Client: The target is a putative ATP-dependent zinc protease domain-containing protein from Thiomicrospira, possibly just one domain of it.

Target sequence: MTNKCVPTLPVLPSVGWRERIIFPSLNNAKLIAKVDTGARSSALHVQNLAVVEQGGQRCVSFQLPKELFAHQVLSTHEAHQFTLPLIAQRTIKNSGGQQQQRCVVDLPILLGEYHYTIEVTLTCRQAMKYPMLLGRTAIRGRFLVDVATSFQLSH

Starting nanobody: EVQLQASGGGFVQPGGSLRLSCAASGSTSGIYAIGWFRQAPGKEREFVSAIFLRVPNASYYADSVKGRFTISRDNSKNTVYLQMNSLRAEDTATYYCAPGREGQPLSEFPYWGQGTQVTVSS

Co-folded model of the target and the binder:
């Protein structure tokens, strides 16, 4: 007697190993994110990261480079400053086994036509080729990853 | 469960303005976004704009309307507005508002009712 368990997942759309992401809450910043199946959590590299308090609530303050707003003519030639509620601080283990404390925020994203909120760990490091990494929690249950393509859902 | 009703359409000359309303009745729990869509005769439904209900100042626009249309929400009246400025003949369509659940693609937002007609003509 075979297990007649119905498949628990529908046919999922695919993402390429990299996609363009838009952040509606960050003045529609647009960037290329790499899918990182080796990471549980998504990460976004930012500038001038600081923990601050606003109205009794802990927040993180940061900037994004102006290149992420180049698609917005005239209004986005400067880096943009943002302040978001701090959701959590996490210990993150990199591929070399080092542990670091990271600031976690919730960010709505647009990936093609798909809109949803992901948890994102903010880091302030040297410039990276892909400033955004999409971890498993941003992908699981929503997309398959086609490692042979780029920009499957995004332009 | 939520019901959305679009209203505020009308006739306007090119360059004119209209403000559409999307009134919500019932519970908005479980709604991630409210979107505006339009459909002209003989054309496919087109996304216009969306506002994300759980994050302040989060809105998105189709390229064809950026800079001319502004989506906003009045929480006290449970209503989402679409301010349409600098209207053009190609904006002529029936406009609908629809609720979206998290992860739902924009093309699959369900909408109900007849929408509201916007006609831009000399």
């Amino acid at each position: 007697m075979t297990n007649k368990c119905v498949p628990t997942l529908p046919v999922l759309p695919s993402v390429g190993w990299r996609e363009r992401i838009i952040f509606p809450s960050l003045n529609n910043a647009k960037l290329i994110a790499k899918v990182d199946t080796g990471a549980r959590s998504s990460a976004l590299h930012v500038q001038n990261l600081a923990v601050v308090e606003q109205g009794g609530q802990r927040c993180v303050s940061f900037q994004l480079p102006k290149e992420l707003f180049a698609h917005q003519v005239l209004s986005t030639h400067e880096a943009h400053q943002f302040t978001l509620p701090l959701i959590a601080q996490r210990t993150i283990k990199n591929s070399g086994g080092q542990q670091q404390q990271r600031c976690v925020v919730d960010l709505p994203i647009l990936l093609g036509e798909y809109h949803y909120t992901i948890e994102v760990t903010l880091t302030c490091r040297q410039a990276m080729k892909y400033p955004m990494l999409l971890g498993r929690t941003a992908i699981r249950g929503r997309f398959l990853v086609d490692v042979a393509t780029s920009f499957q859902l995004s332009h | 469960e939520v019901q959305l009703q679009a209203s505020g359409g009308g006739f306007v000359q090119p360059g004119g303005s209209l403000r559409l309303s999307c009134a919500a009745s019932g519970s908005t729990s479980g709604i991630y976004a409210i979107g505006w869509f339009r459909q002209a005769p003989g054309k496919e439904r087109e996304f216009v704009s969306a506002i994300f209900l759980r994050v302040p100042n989060a809105s998105y626009y189709a390229d064809s309307v950026k800079g001319r249309f502004t989506i906003s929400r009045d929480n006290s009246k449970n209503t989402v507005y679409l301010q349409m400025n600098s209207l053009r003949a190609e904006d002529t369509a029936t406009y609908y508002c629809a609720p979206g659940r998290e992860g739902q693609p924009l093309s699959e937002f369900p909408y109900w009712g007849q929408g509201t007609q916007v006609t831009v003509s000399s």

How does this design sit?

Consultant: The structures and the verdicts here all come from computed predictions, with no affinity measured. Numbering is sequential along each chain, not by an antibody scheme.

The nanobody's CDR3 runs along target residues E113 to T117, making several backbone hydrogen bonds, and Y32 of CDR1 meets the same stretch. CDR2 and framework residue Y60 cover a neighboring patch formed by the target's I22, P24, S25, N28, P108 and L110. Each candidate is compared with the template, the best design so far.

Client: Take Y32->W + A33->D + V55->L. Binder Y32 lies against target H115, Y116 and T117, hydrogen bonding to the latter two. A33 grazes H115, and V55 rests on target P108.

Consultant: This candidate is far inferior by the score, so the start remains the template. It has no reliable pose. Losing the tyrosine hydroxyl or putting a charge beside H115 could be responsible, but the three mutations cannot be separated.

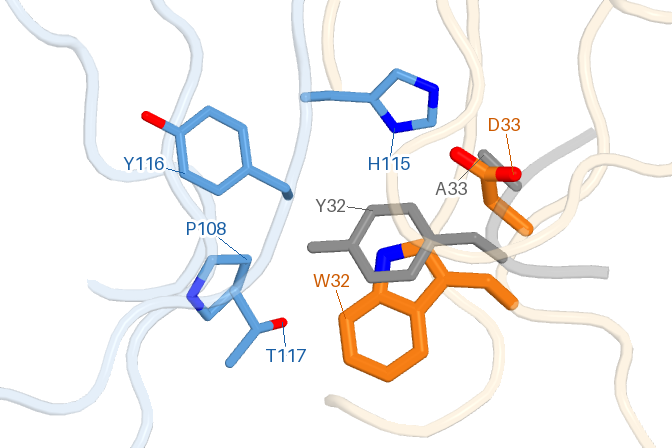
Y32->W and A33->D near target P108, H115, Y116 and T117, with old side chains gray, new ones orange and target residues blue. These views use one predicted model apiece and draw its polar contacts as dashes; a bond that most other predictions lack is treated as absent in the text.

Client: What about F52->W + V55->T + P105->K? Binder F52 contacts target P24, L110 and H115, V55 sits on P108, and P105 meets E113 and Y114.

Consultant: The score rates it far superior, and it becomes the template. W52 keeps the phenylalanine's partners and adds P108, while T55 and K105 retain their predecessors' contacts. Binder Q104 also gains a backbone-to-backbone hydrogen bond with H115. The larger ring plausibly covers this mostly nonpolar patch better, though no single mutation can take the credit.

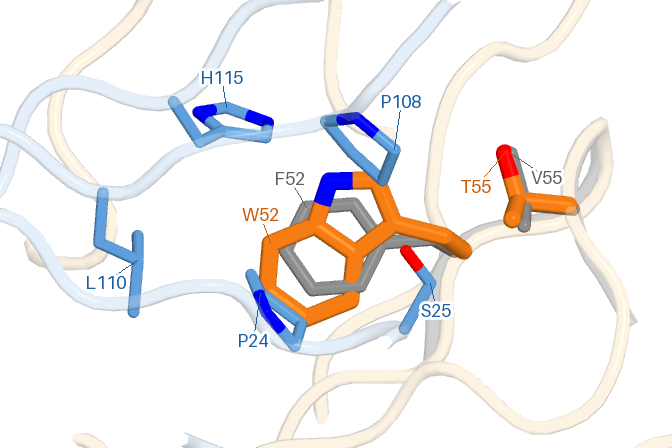
F52->W and V55->T with target P24, S25, P108, L110 and H115.

Client: And A33->L + A58->I + E102->L? Binder A33 skims target H115, and A58 lies on P24 and S25. In this template, E102 contacts target Y116, hydrogen bonds to the T117 backbone and forms a salt bridge with R142.

Consultant: It is inferior by a wide margin, with no dependable placement. Leucine can make neither of the glutamate's polar interactions, a likely cost, although added bulk at 33 or 58 may contribute.

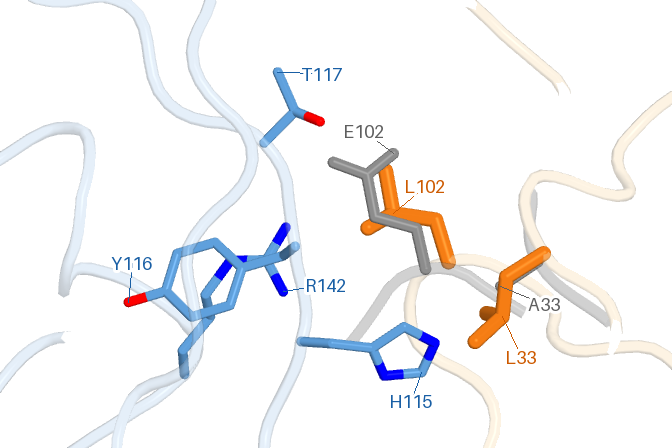
E102->L and A33->L, overlaid on the template's pose, with target H115, Y116, T117 and R142.

Client: How does F109->M do? That binder phenylalanine leans on target H115.

Consultant: By the score, it is much inferior. Methionine hardly reaches H115, which suggests that a flexible chain cannot replace a flat ring against the histidine.

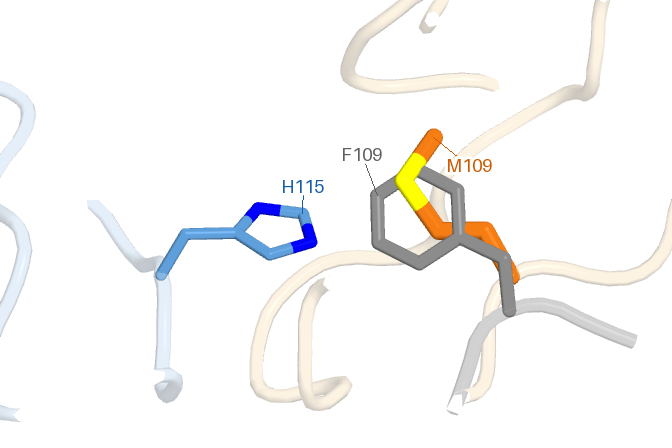
F109->M beside target H115.

Client: Consider G30->N + T55->V + F109->M. Binder G30 has no stable target contact, T55 touches target P108, and F109 rests on H115.

Consultant: This combination comes out far inferior. N30 finds no steady partner, V55 meets target D106 as well as P108, and M109 again only brushes H115. F109->M causes a large drop alone, so we learn only that the other mutations do not rescue it.

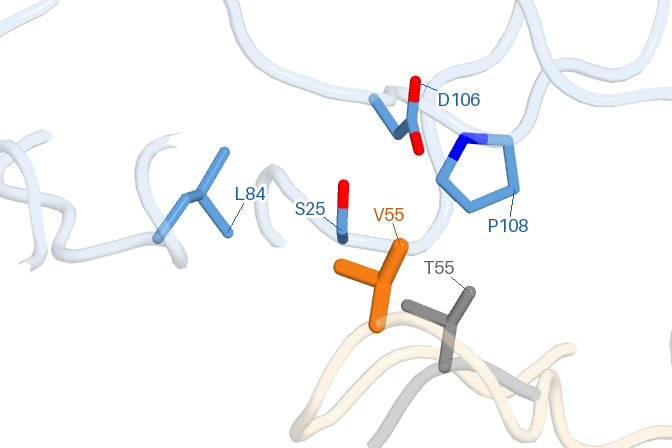
T55->V with target S25, L84, D106 and P108.

Client: What happens with E102->Q, at the binder glutamate that engages target Y116, T117 and R142?

Consultant: The result is greatly inferior by the score, and no trustworthy pose emerges. Glutamine has nearly the same shape but no charge, so the carboxylate seems important, whether for accepting the T117 backbone hydrogen bond or for pairing with R142. That also fits the candidate with leucine here.

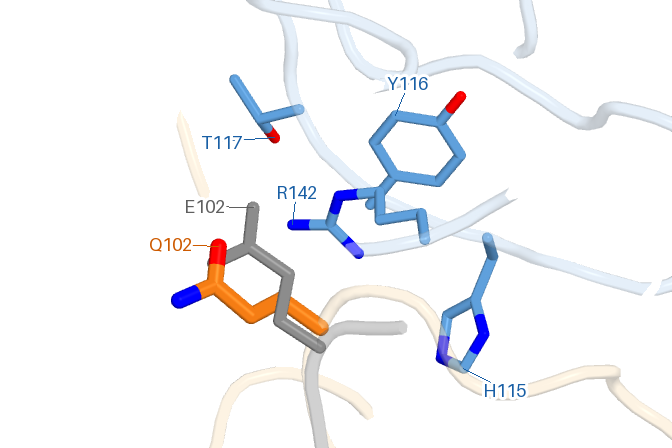
E102->Q, overlaid on the template's pose, with target H115, Y116, T117 and R142.

Client: And Y32->F? The binder tyrosine lies against target H115 and Y116, and hydrogen bonds to the Y116 and T117 backbone and the T117 side chain.

Consultant: That one is plainly inferior. Phenylalanine contacts all three residues, but the hydrogen bonds vanish. The hydroxyl appears to supply something that ring packing alone cannot.

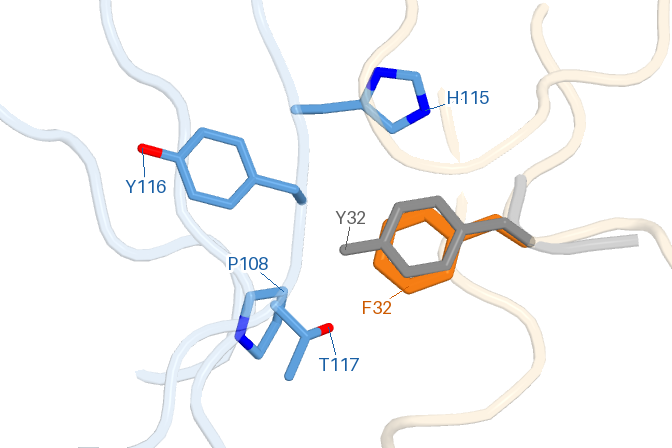
Y32->F with target P108, H115, Y116 and T117.

Client: Take A33->V + S59->T + L106->D. Binder A33 grazes target H115, and the S59 backbone hydrogen bonds to N28. L106 nestles against target L110 and H115, and its backbone pairs with that of E113.

Consultant: The score marks it far inferior, and its position on the target is uncertain. Aspartate would bring a negative charge to a nonpolar contact near the acidic E113. That makes it a reasonable suspect, but its effect is not isolated.

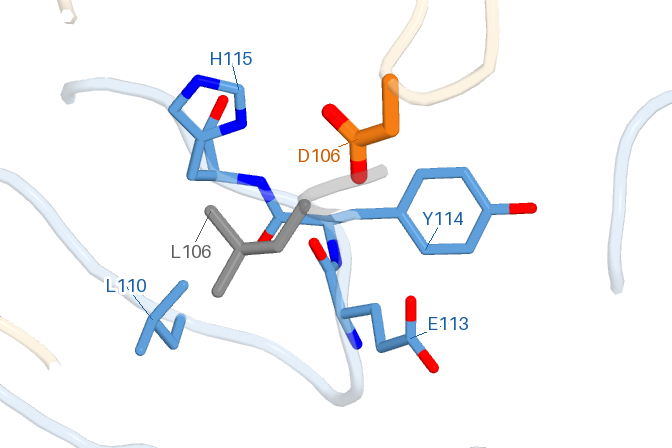
L106->D, overlaid on the template's pose, with target L110, E113, Y114 and H115.

Client: What of A33->I + T55->N + F109->L? Binder A33 is at the fringe of target H115, T55 touches P108, and F109 presses on H115.

Consultant: It is substantially inferior by the score. I33 does settle against H115, but L109 scarcely reaches it, binder W52 loses contact with it, and N55 has no steady partner. Removing the ring at 109 may again be costly, though any of the three could contribute.

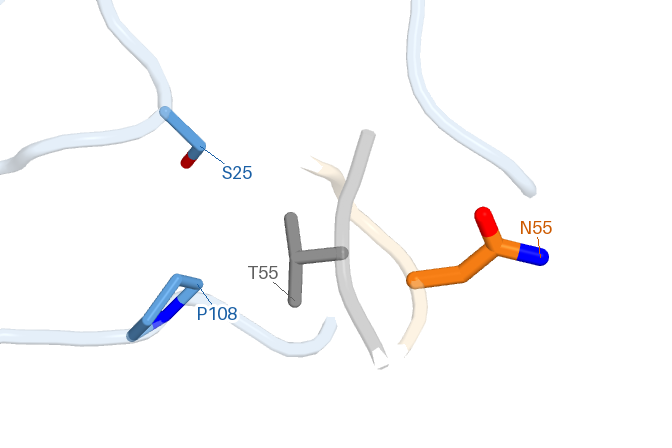
T55->N with target S25 and P108.

Client: How about A33->T alone, where the binder's alanine only skims target H115?

Consultant: This candidate is superior by the score and takes over as the template. Threonine both packs against H115 and hydrogen bonds to it, so a small polar side chain seems well matched to the histidine. Aspartate, leucine, valine and isoleucine appear here only alongside other mutations, so their individual effects are unknown.

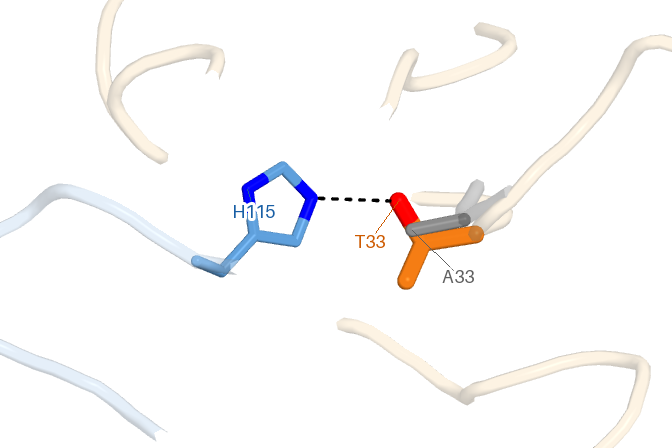
A33->T beside target H115.

Client: What does G103->L do? The binder glycine pairs with target H115, backbone to backbone.

Consultant: The score is essentially unchanged, and the template keeps glycine. Leucine preserves the hydrogen bond and adds contacts with target Y114, Y116, R142 and F143. There is evidently room for it, but the contacts do not explain why it brings no gain.

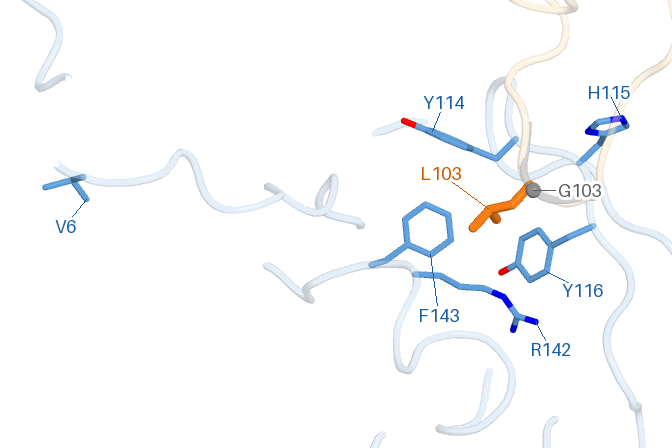
G103->L with target V6, Y114, H115, Y116, R142 and F143.

Client: And Q104->H? That binder glutamine hydrogen bonds to target H115 through its backbone.

Consultant: It is neither superior nor inferior, so glutamine stays. Histidine makes the same bonds, as expected when the main chain does the work.

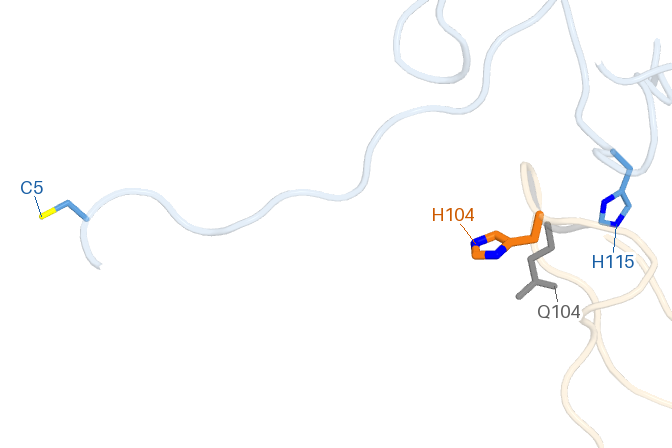
Q104->H with target C5 and H115.

Client: Consider S107->K. The binder serine hydrogen bonds to target E113 through both backbone and side chain.

Consultant: It ties with the template, which keeps serine. Lysine lies against E113 and forms a salt bridge in place of those bonds. One polar interaction may simply be offsetting another.

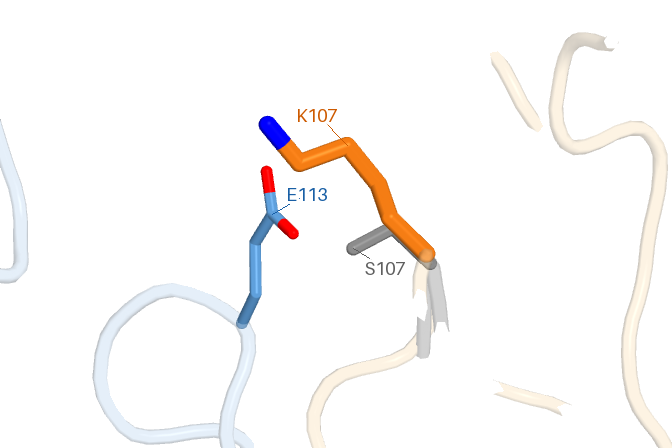
S107->K beside target E113.

Client: What about Q104->V, at the binder position whose backbone holds target H115?

Consultant: By the score it is about level, and it is not adopted. The backbone bonds survive with a branched, nonpolar residue too, supporting the idea that this side chain matters little.

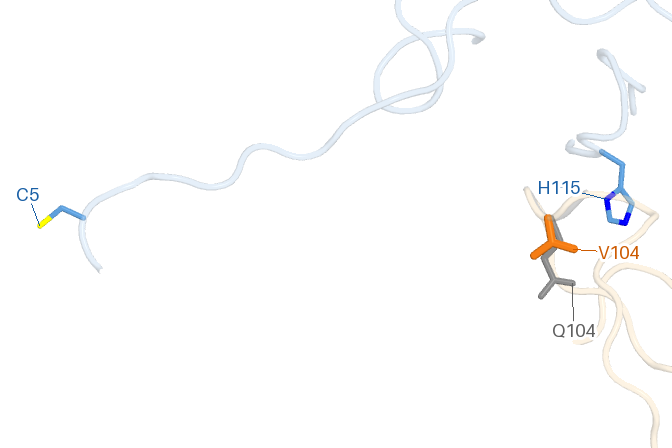
Q104->V with target C5 and H115.

Client: And S107->R, replacing the binder serine that hydrogen bonds to target E113?

Consultant: No real difference shows, so serine remains. Like lysine, arginine contacts E113 and forms a salt bridge. Charge pairing here seems to add little, perhaps because water competes for both partners.

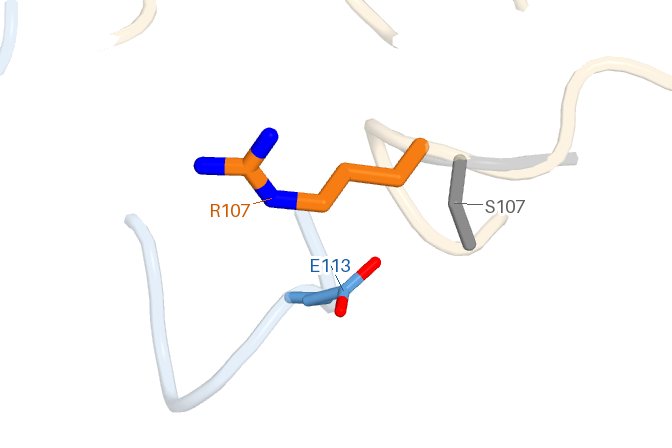
S107->R beside target E113.

Client: How does A58->P fare? The binder alanine rests on target P24 and S25.

Consultant: It scores on a par with the template and is not carried forward. Proline keeps both contacts, while binder T55 loses its contact with target P108. The loop appears to tolerate the rigid residue, and that T55 contact may be dispensable.

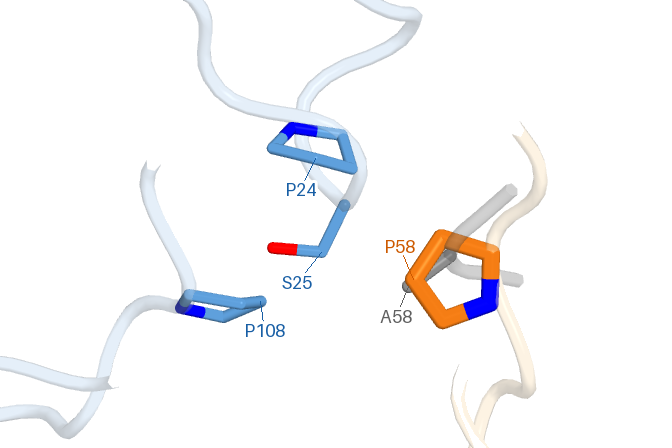
A58->P with target P24, S25 and P108.

Client: What about N57->S? The binder asparagine only brushes target P24 and S25.

Consultant: The two designs are comparable, and asparagine stays. Serine is just as marginal a contact, so this position probably contributes little.

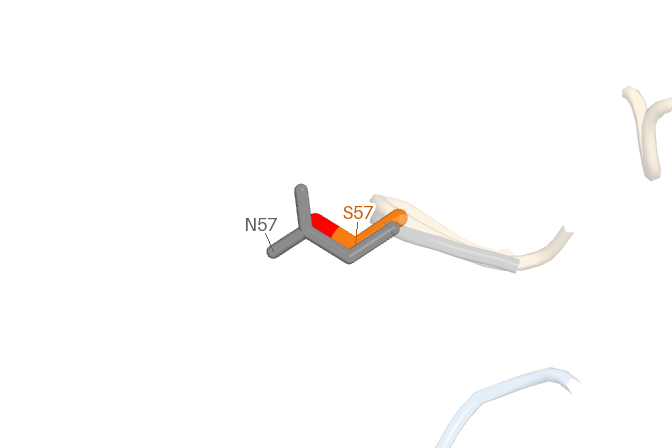
N57->S, with no target residue near enough to be drawn.

Client: And S107->Q, in place of the binder serine and its hydrogen bonds to target E113?

Consultant: The score hardly moves, and the template stands. Glutamine makes only glancing contact with E113, at no apparent cost. Together with lysine and arginine, this suggests that the design depends little on how position 107 engages E113.

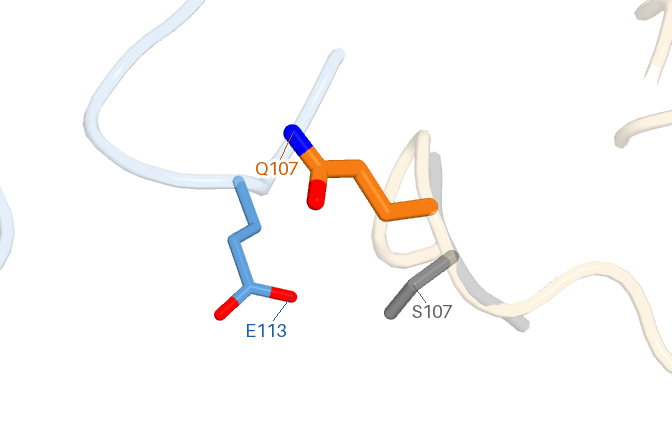
S107->Q beside target E113.

Client: Which design is best overall?

Consultant: The one carrying A33->T + F52->W + V55->T + P105->K. It is far superior to the start by the score and has a confidently predicted interface, though whether it really binds is unknown.

Final sequence: EVQLQASGGGFVQPGGSLRLSCAASGSTSGIYTIGWFRQAPGKEREFVSAIWLRTPNASYYADSVKGRFTISRDNSKNTVYLQMNSLRAEDTATYYCAPGREGQKLSEFPYWGQGTQVTVSS

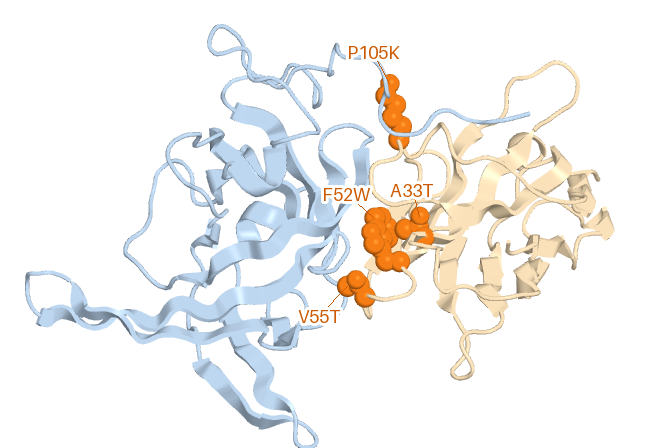
The whole final complex, with the target pale blue, the binder pale orange and side chains that differ from the start as orange spheres.

Client: So what does this target want from a binder?

Consultant: The predictions favor a binder that pairs its CDR3 backbone with target E113 to H115 and surrounds the H115 side chain. That means an aromatic ring at binder position 109 and a small hydrogen bonding residue, threonine, at 33. Tryptophan at 52 spans target P24, P108, L110 and H115, and binder L106 adds nonpolar contact, though neither is tested alone.

At target Y116 and T117, they favor specific polar partners: the hydroxyl of binder Y32 and the carboxylate of binder E102. The salt bridge from E102 to target R142 appears in only some models, so it is a less certain explanation.

Binder positions 57, 58, 103, 104 and 107 tolerate the single mutations tried, but extra packing at 103 or a salt bridge at 107 brings no predicted gain. The changes to avoid are neutralizing E102, replacing the F109 ring with an aliphatic chain and removing the Y32 hydroxyl.